Scientist: The binder covers a surface of PanM, the aspartate 1-decarboxylase autocleavage activator from Providencia. What lies there, given these sequences?

Target: MRLTIIPLVNPTEHQYQDLDKIWPDQNKEKRIQPFDETNLIYAARFNDRLLAAAKVTINQTQGVIADFCVREVTRRRGVGLYLLQEILRVHPDVSVWQFKFDGLDEKQIQVMHAFLTTCGFHATSQTGVWEFKIGHLDEIK

Starting minibinder: SKKEKVKIMLKIAEYLVKKYLGKLSPKEAARKIDEELEKGMMKLFGGDEDVDDIFLFLVMSRLWEKVRRMFRENGIDLGPNFEFFSNQ

Here is the predicted structure of the unmutated complex.
């Protein structure tokens, strides 16, 4: 019984049902983007269930993480940290990461800020946009 | 019941820490504990149609909170997510 981070290429019907719980406010078209080299969905899988997911856009050396969400019942158990760490690890050619979030209430924003700070991200001048530059990853590799 | 099986697994986790911590290196002890906890979880919850994978994840998370706490009480910090082995 292991938690693994997988790219979602052709989600099963069961995986689509789990995505409904991760992203309940997205319609099916917005929720599912075609997997390709630049537009990716990563999910945290435990056995047959998805516990978290994020959308990743890669443009050469720049990466953007959006719609990062952990299922409420599994939060604060290391799932989000593992998902983010693995996204960064499997894209070593990315030198600058942005993390974008919106639609959060004040308490959720405080939790997100603490999480991103722990992961080495820094706030930018844009609300809901945080950055991480590879010079800060030399100690992790 | 599910509740009683969780109590059994918590006692098993405590036993395993006492069995291996101080007998093996911290990493080897944690690896053995993880292996034995997985076997116990499969034995107690395997084939139970009323148990889903979210419940199993939450039980494993609770067991590892206890294991990490017991290691810390003995001066050893395993760090977060040790049980999630993704690369080496």
């Amino acid at each position: 019984m292991r938690l693994t981070i997988i790219p979602l290429v052709n989600p099963t019907e069961h995986q689509y049902q789990d995505l409904d719980k991760i992203w309940p406010d997205q319609n099916k078209e917005k929720r599912i983007q075609p997997f390709d080299e630049t537009n990716l969905i990563y999910a945290a899988r435990f056995n047959d269930r998805l516990l978290a997911a994020a959308k990743v856009t890669i443009n050469q050396t720049q990466g953007v993480i959006a719609d990062f969400c952990v299922r409420e019942v599994t939060r604060r158990r290391g799932v989000g940290l593992y998902l983010l760490q693995e996204i960064l690890r499997v894209h070593p050619d990315v030198s600058v990461w942005q993390f974008k979030f919106d639609g959060l209430d004040e308490k959720q924003i405080q939790v997100m800020h603490a999480f991103l700070t722990t992961c080495g991200f820094h706030a930018t001048s844009q609300t809901g946009v945080w950055e991480f530059k590879i010079g800060h990853l030399d100690e992790i590799k | 019941s599910k509740k009683e099986k969780v109590k059994i697994m918590l006692k098993i986790a405590e036993y395993l820490v006492k069995k291996y911590l101080g007998k093996l290196s911290p990493k080897e002890a944690a690896r053995k504990i993880d292996e034995e906890l997985e076997k116990g979880m499969m034995k107690l919850f395997g084939g139970d149609e009323d148990v889903d994978d979210i419940f199993l994840f939450l039980v494993m998370s609770r067991l590892w909170e206890k294991v990490r706490r017991m290691f810390r009480e003995n001066g050893i910090d395993l760090g977060p997510n040790f049980e999630f082995f993704s690369n080496q």

Colleague: The target presents its N-terminus, strand residues L3, F46, R49 and L51, a loop bearing T74 and R77, and a helix carrying V79 and Y82. All structures and binding effects here are computed, not measured. Each design is compared with the template, the best so far.

Scientist: What does the binder swap F57L do?

Colleague: Predicted affinity decreases sharply. From the binder's third helix, F57 packs against target F46, L51, T74, R77 and V79. Leucine yields no reliable pose, probably because it cannot fill the ring's space.

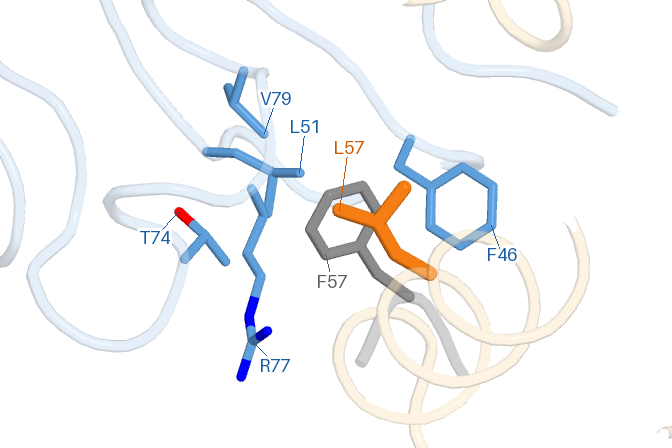
F57L beside target F46, L51, T74, R77 and V79, with the old side chain gray, the new orange and target residues blue. Throughout, dashed lines are the polar contacts of just the one model drawn; the discussion ignores those that don't recur across predictions.

Scientist: And E38K with S86M?

Colleague: A predicted gain, making this the template. In the second helix, K38 gives up a salt bridge to target R2, keeps a hydrogen bond to target M1's backbone and adds packing on M1. Position 86 makes no lasting contact either way. Binder M60, N87 and Q88 also gain contacts, but neither swap can be credited alone.

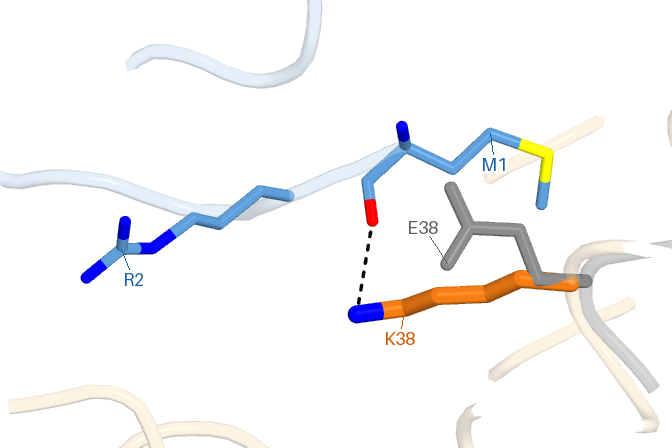
E38K beside target M1 and R2.

Scientist: What about I54N with E65D, both in the third helix?

Colleague: Together they are predicted to be very harmful. I54 rested on target R49, and E65 formed a salt bridge with target R77. The variant has no dependable pose.

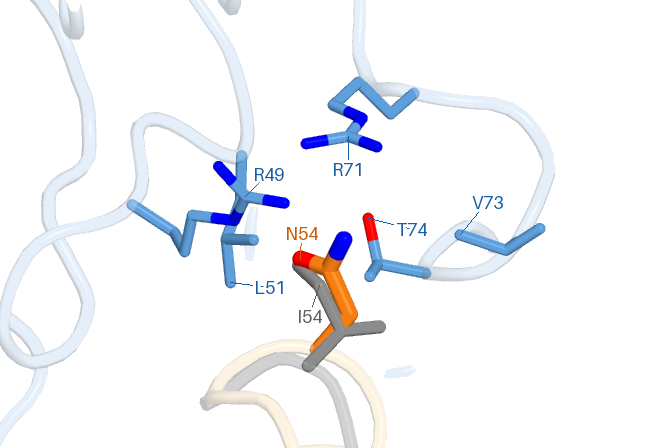
I54N near target R49, L51 and R71.

Scientist: And I54N alone?

Colleague: Again a large predicted loss, so this swap suffices. No credible pose emerges; polar asparagine probably cannot replace isoleucine against the nonpolar stem of target R49.

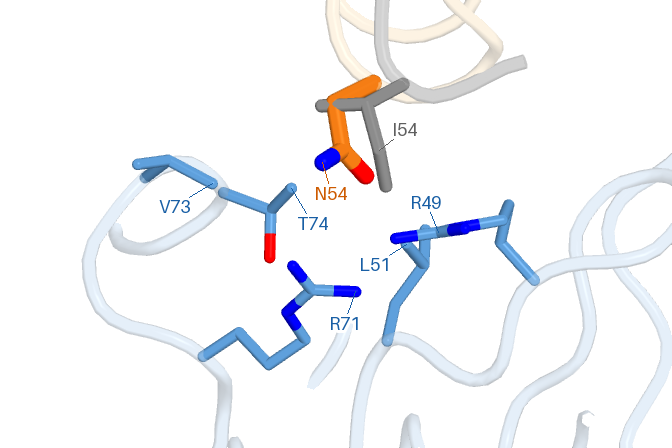
I54N beside target R49, V73 and T74.

Scientist: How does F57L fare on the current template?

Colleague: Predicted affinity falls steeply here too. The ring had the same target neighbors as before, and without it the pose is again uncertain.

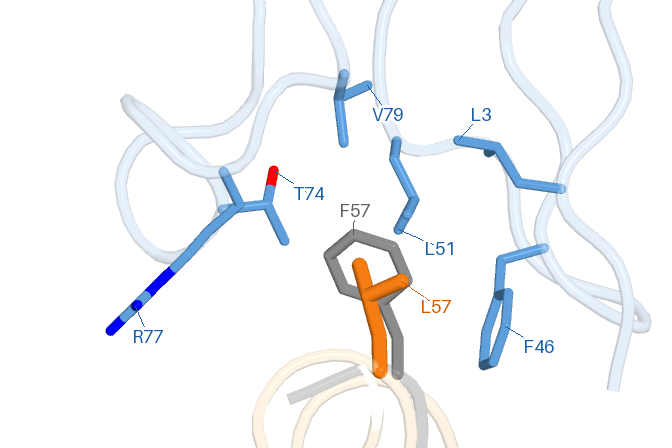
F57L among target F46, L51 and V79.

Scientist: What happens with D53R?

Colleague: It is predicted to be very harmful. Binder D53 nestles against target F46, N47 and R49, hydrogen-bonding to N47. Arginine gives no trustworthy pose, perhaps because it is bulkier and brings positive charge near R49.

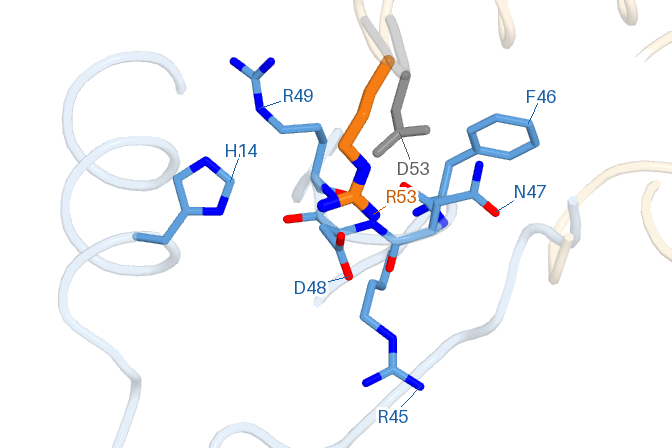
D53R, laid onto the earlier pose, near target F46, N47 and R49.

Scientist: And F57M?

Colleague: A large predicted loss, with no settled pose. Methionine is hydrophobic, but a flexible chain apparently cannot replace the flat ring between target F46 and V79.

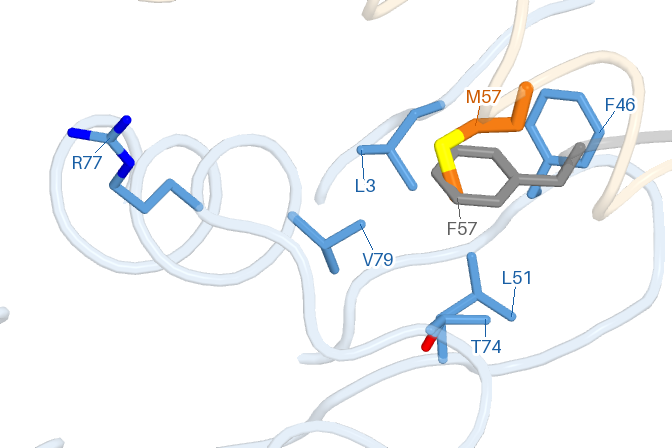
F57M among target F46, L51 and V79.

Scientist: What do I54E and L58E do together?

Colleague: Predicted affinity decreases greatly. E54 trades packing on target R49 for a salt bridge with R71, while E58 leaves target R77 and only grazes V73. Binder F84, N87 and Q88 lose contacts too. The new charge pair seems poor compensation for the lost packing.

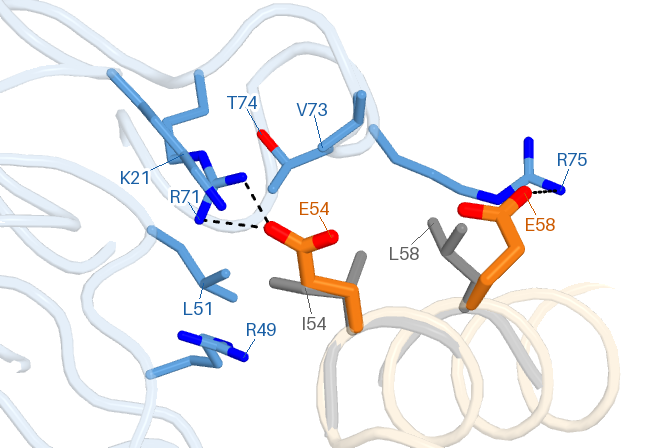
I54E and L58E near target R49, R71 and V73.

Scientist: How about V6Y with L58Q?

Colleague: That pair brings a predicted loss. Position 6, in the first helix, stays off the target. Q58 exchanges packing on target R77 for a hydrogen bond to V73's backbone, and binder R62 now lies near R77, where it may be repelled. V6Y could still contribute.

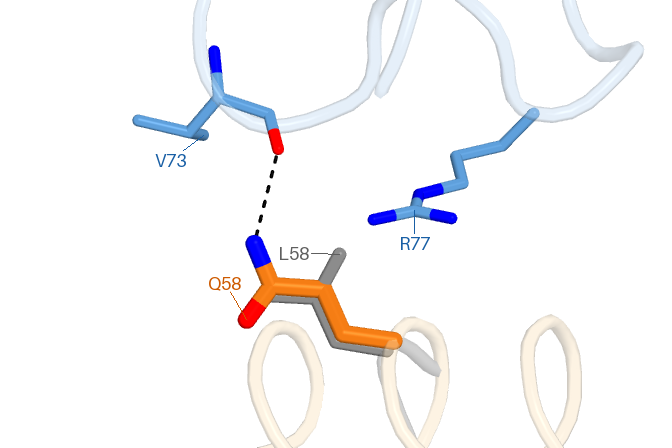
L58Q beside target V73 and R77.

Scientist: And I54A?

Colleague: Predicted affinity drops sharply, and no convincing pose remains. Alanine is nonpolar but probably too short to cover target R49 as isoleucine did.

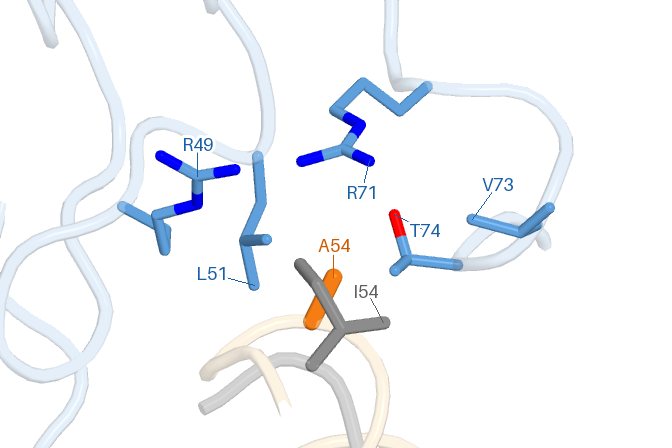
I54A near target R49, L51 and R71.

Scientist: What about Q88M, at the binder's C-terminus?

Colleague: It is predicted to be harmful. Glutamine hydrogen-bonded to target Y82 and E86; methionine, lacking the amide, merely brushes them and R89. Binder P80 also loses its packing on target L81.

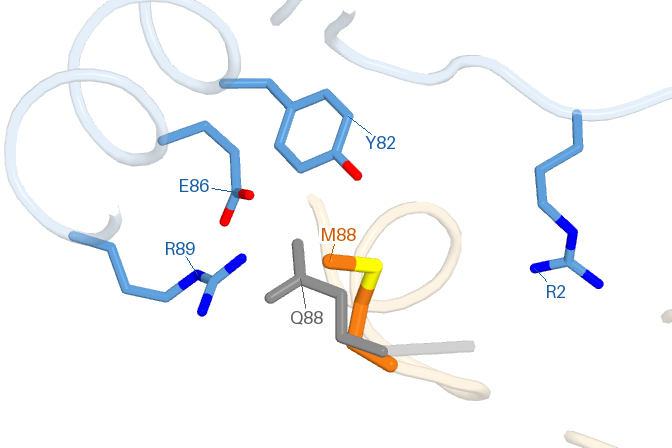
Q88M near target Y82, E86 and R89.

Scientist: And E49P, in a binder loop?

Colleague: It is predicted to be harmless, with no real gain, so the template stays. Neither residue holds a target contact, although binder N87 loses its backbone hydrogen bond to target R2.

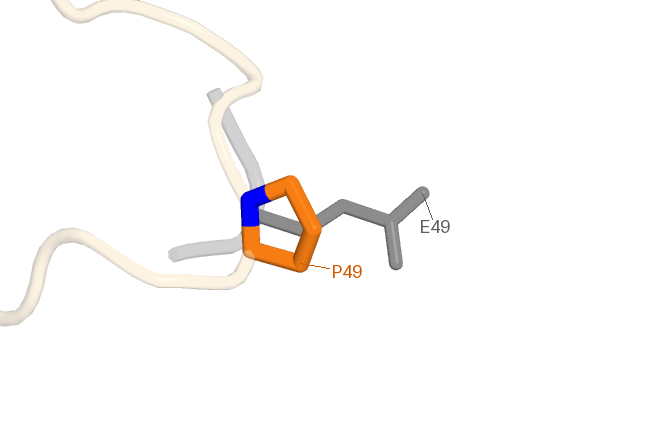
E49P, with no target residue close enough to draw.

Scientist: What does M60S do?

Colleague: Predicted affinity decreases. From the third helix, M60 lay against target M1, which little serine no longer reaches. Binder K38 and N87 also lose hydrogen bonds to the target's N-terminus, suggesting that M60 helps steady it.

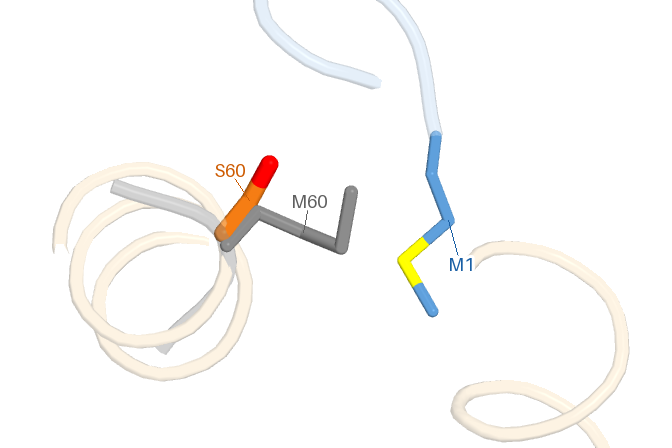
M60S beside target M1.

Scientist: And S61E with F84E?

Colleague: A large predicted loss, without a reliable pose. S61 only skimmed target R77, whereas F84, in the fourth helix, packed against target L3, G78 and Y82. A charge on that largely nonpolar patch is the likelier cause, though neither swap is isolated.

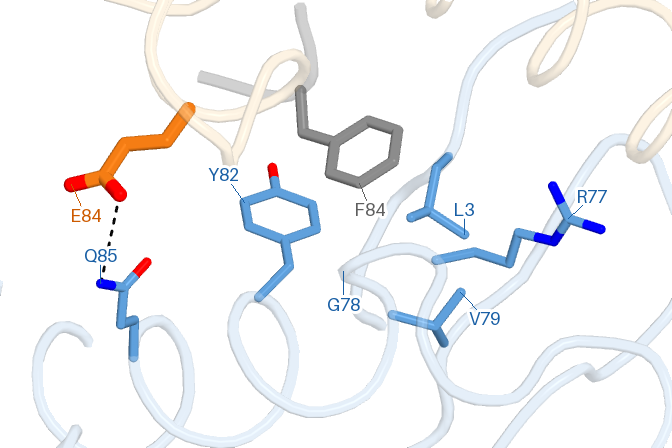
F84E near target L3, G78 and Y82.

Scientist: How do I54L and Q88S fare?

Colleague: The pair is predicted to be harmful. L54 packs on target V73 instead of R49, and S88 loses glutamine's hydrogen bonds, scarcely reaching target Y82. Either could be responsible.

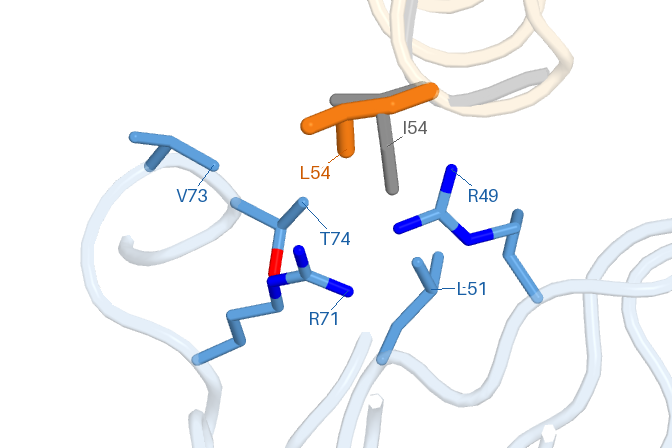
I54L near target R49 and V73.

Scientist: What about E65R?

Colleague: Predicted affinity is essentially unchanged, and the template stays. The salt bridge to target R77 disappears and R65 finds no lasting partner, so that bridge appears dispensable.

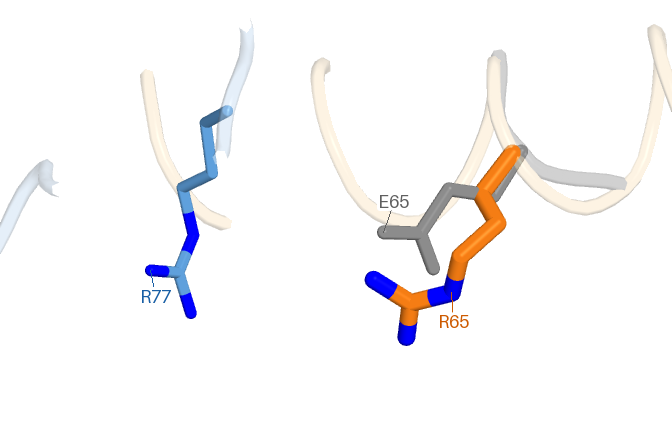
E65R beside target R77.

Scientist: And F57Y with F84Y?

Colleague: A predicted loss. Y57 keeps its packing and adds a hydrogen bond to target R77's backbone. Y84 stays on target L3 and Y82, gaining a backbone hydrogen bond to Y82 but leaving G78. Binder K38 and Q88 each lose a contact. The hydroxyls may fit awkwardly, but the contacts don't settle the cause.

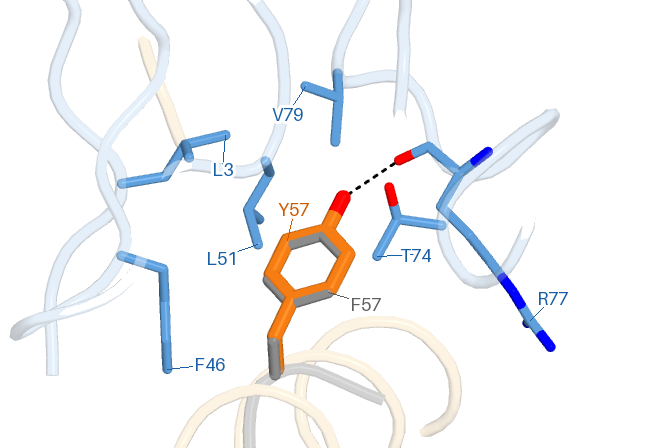
F57Y among target F46, R77 and V79.

Scientist: What do D53W and F84D do?

Colleague: Predicted affinity decreases heavily, leaving no dependable pose. Tryptophan may crowd the spot D53 occupied by target N47, while aspartate removes the ring that covered target L3 and Y82. Their shares can't be separated.

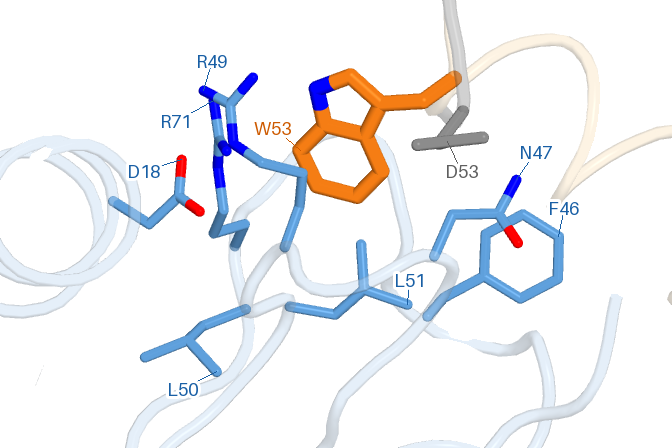
D53W near target F46, N47 and R49.

Scientist: And N87W?

Colleague: Predicted affinity increases, and this becomes the template. N87, in the fourth helix, made a backbone hydrogen bond to target R2. W87 instead pairs backbone to backbone with target L3 and packs on L3 and F46, while binder I54 gains target R71. Covering more nonpolar surface probably outweighs the contacts lost at binder K38, F85 and Q88.

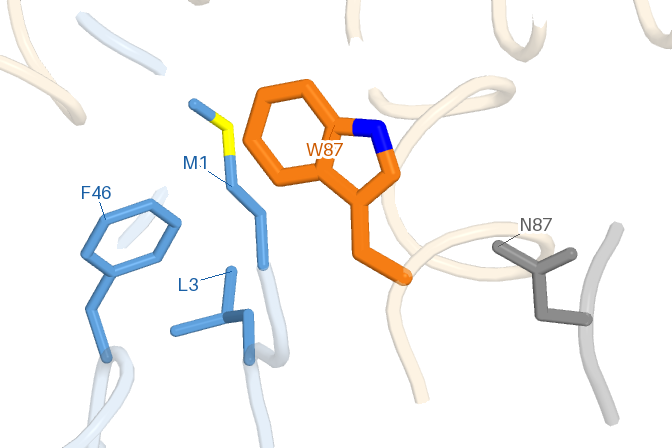
N87W near target M1, L3 and F46, with the old binder laid onto the new pose.

Scientist: Which design is best overall?

Colleague: This one, carrying E38K, S86M and N87W. It shows a large predicted gain over the start, and its interface is modelled with confidence.

Final sequence: SKKEKVKIMLKIAEYLVKKYLGKLSPKEAARKIDEELKKGMMKLFGGDEDVDDIFLFLVMSRLWEKVRRMFRENGIDLGPNFEFFMWQ

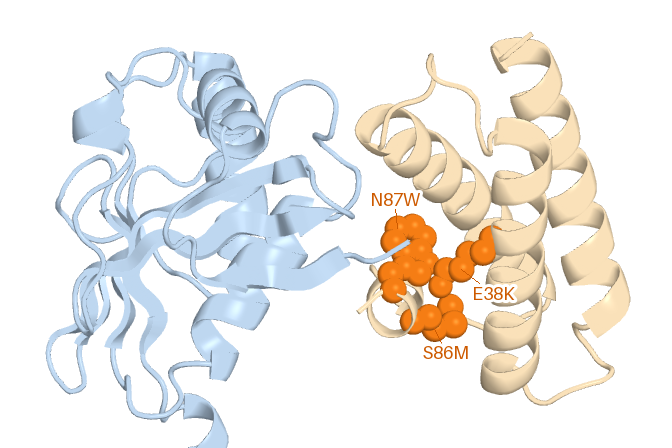
The final complex, with the target pale blue, the binder pale orange and side chains differing from the start as orange spheres.

Scientist: So what does this target want from a binder?

Colleague: The predictions favor close nonpolar packing: phenylalanine at binder position 57, isoleucine at 54 against target R49, methionine at 60 on target M1, and tryptophan at 87 over target L3 and F46. They also favor keeping phenylalanine at 84 and leucine at 58, though those change only in paired swaps. Among polar residues, they prefer aspartate at 53 and glutamine at 88, while positions 49 and 65 look tolerant. They argue against removing the ring at 57, shrinking 54 or 60, putting bulk or positive charge at 53, and trading hydrophobic packing for a salt bridge or hydrogen bond, even on this arginine-rich surface.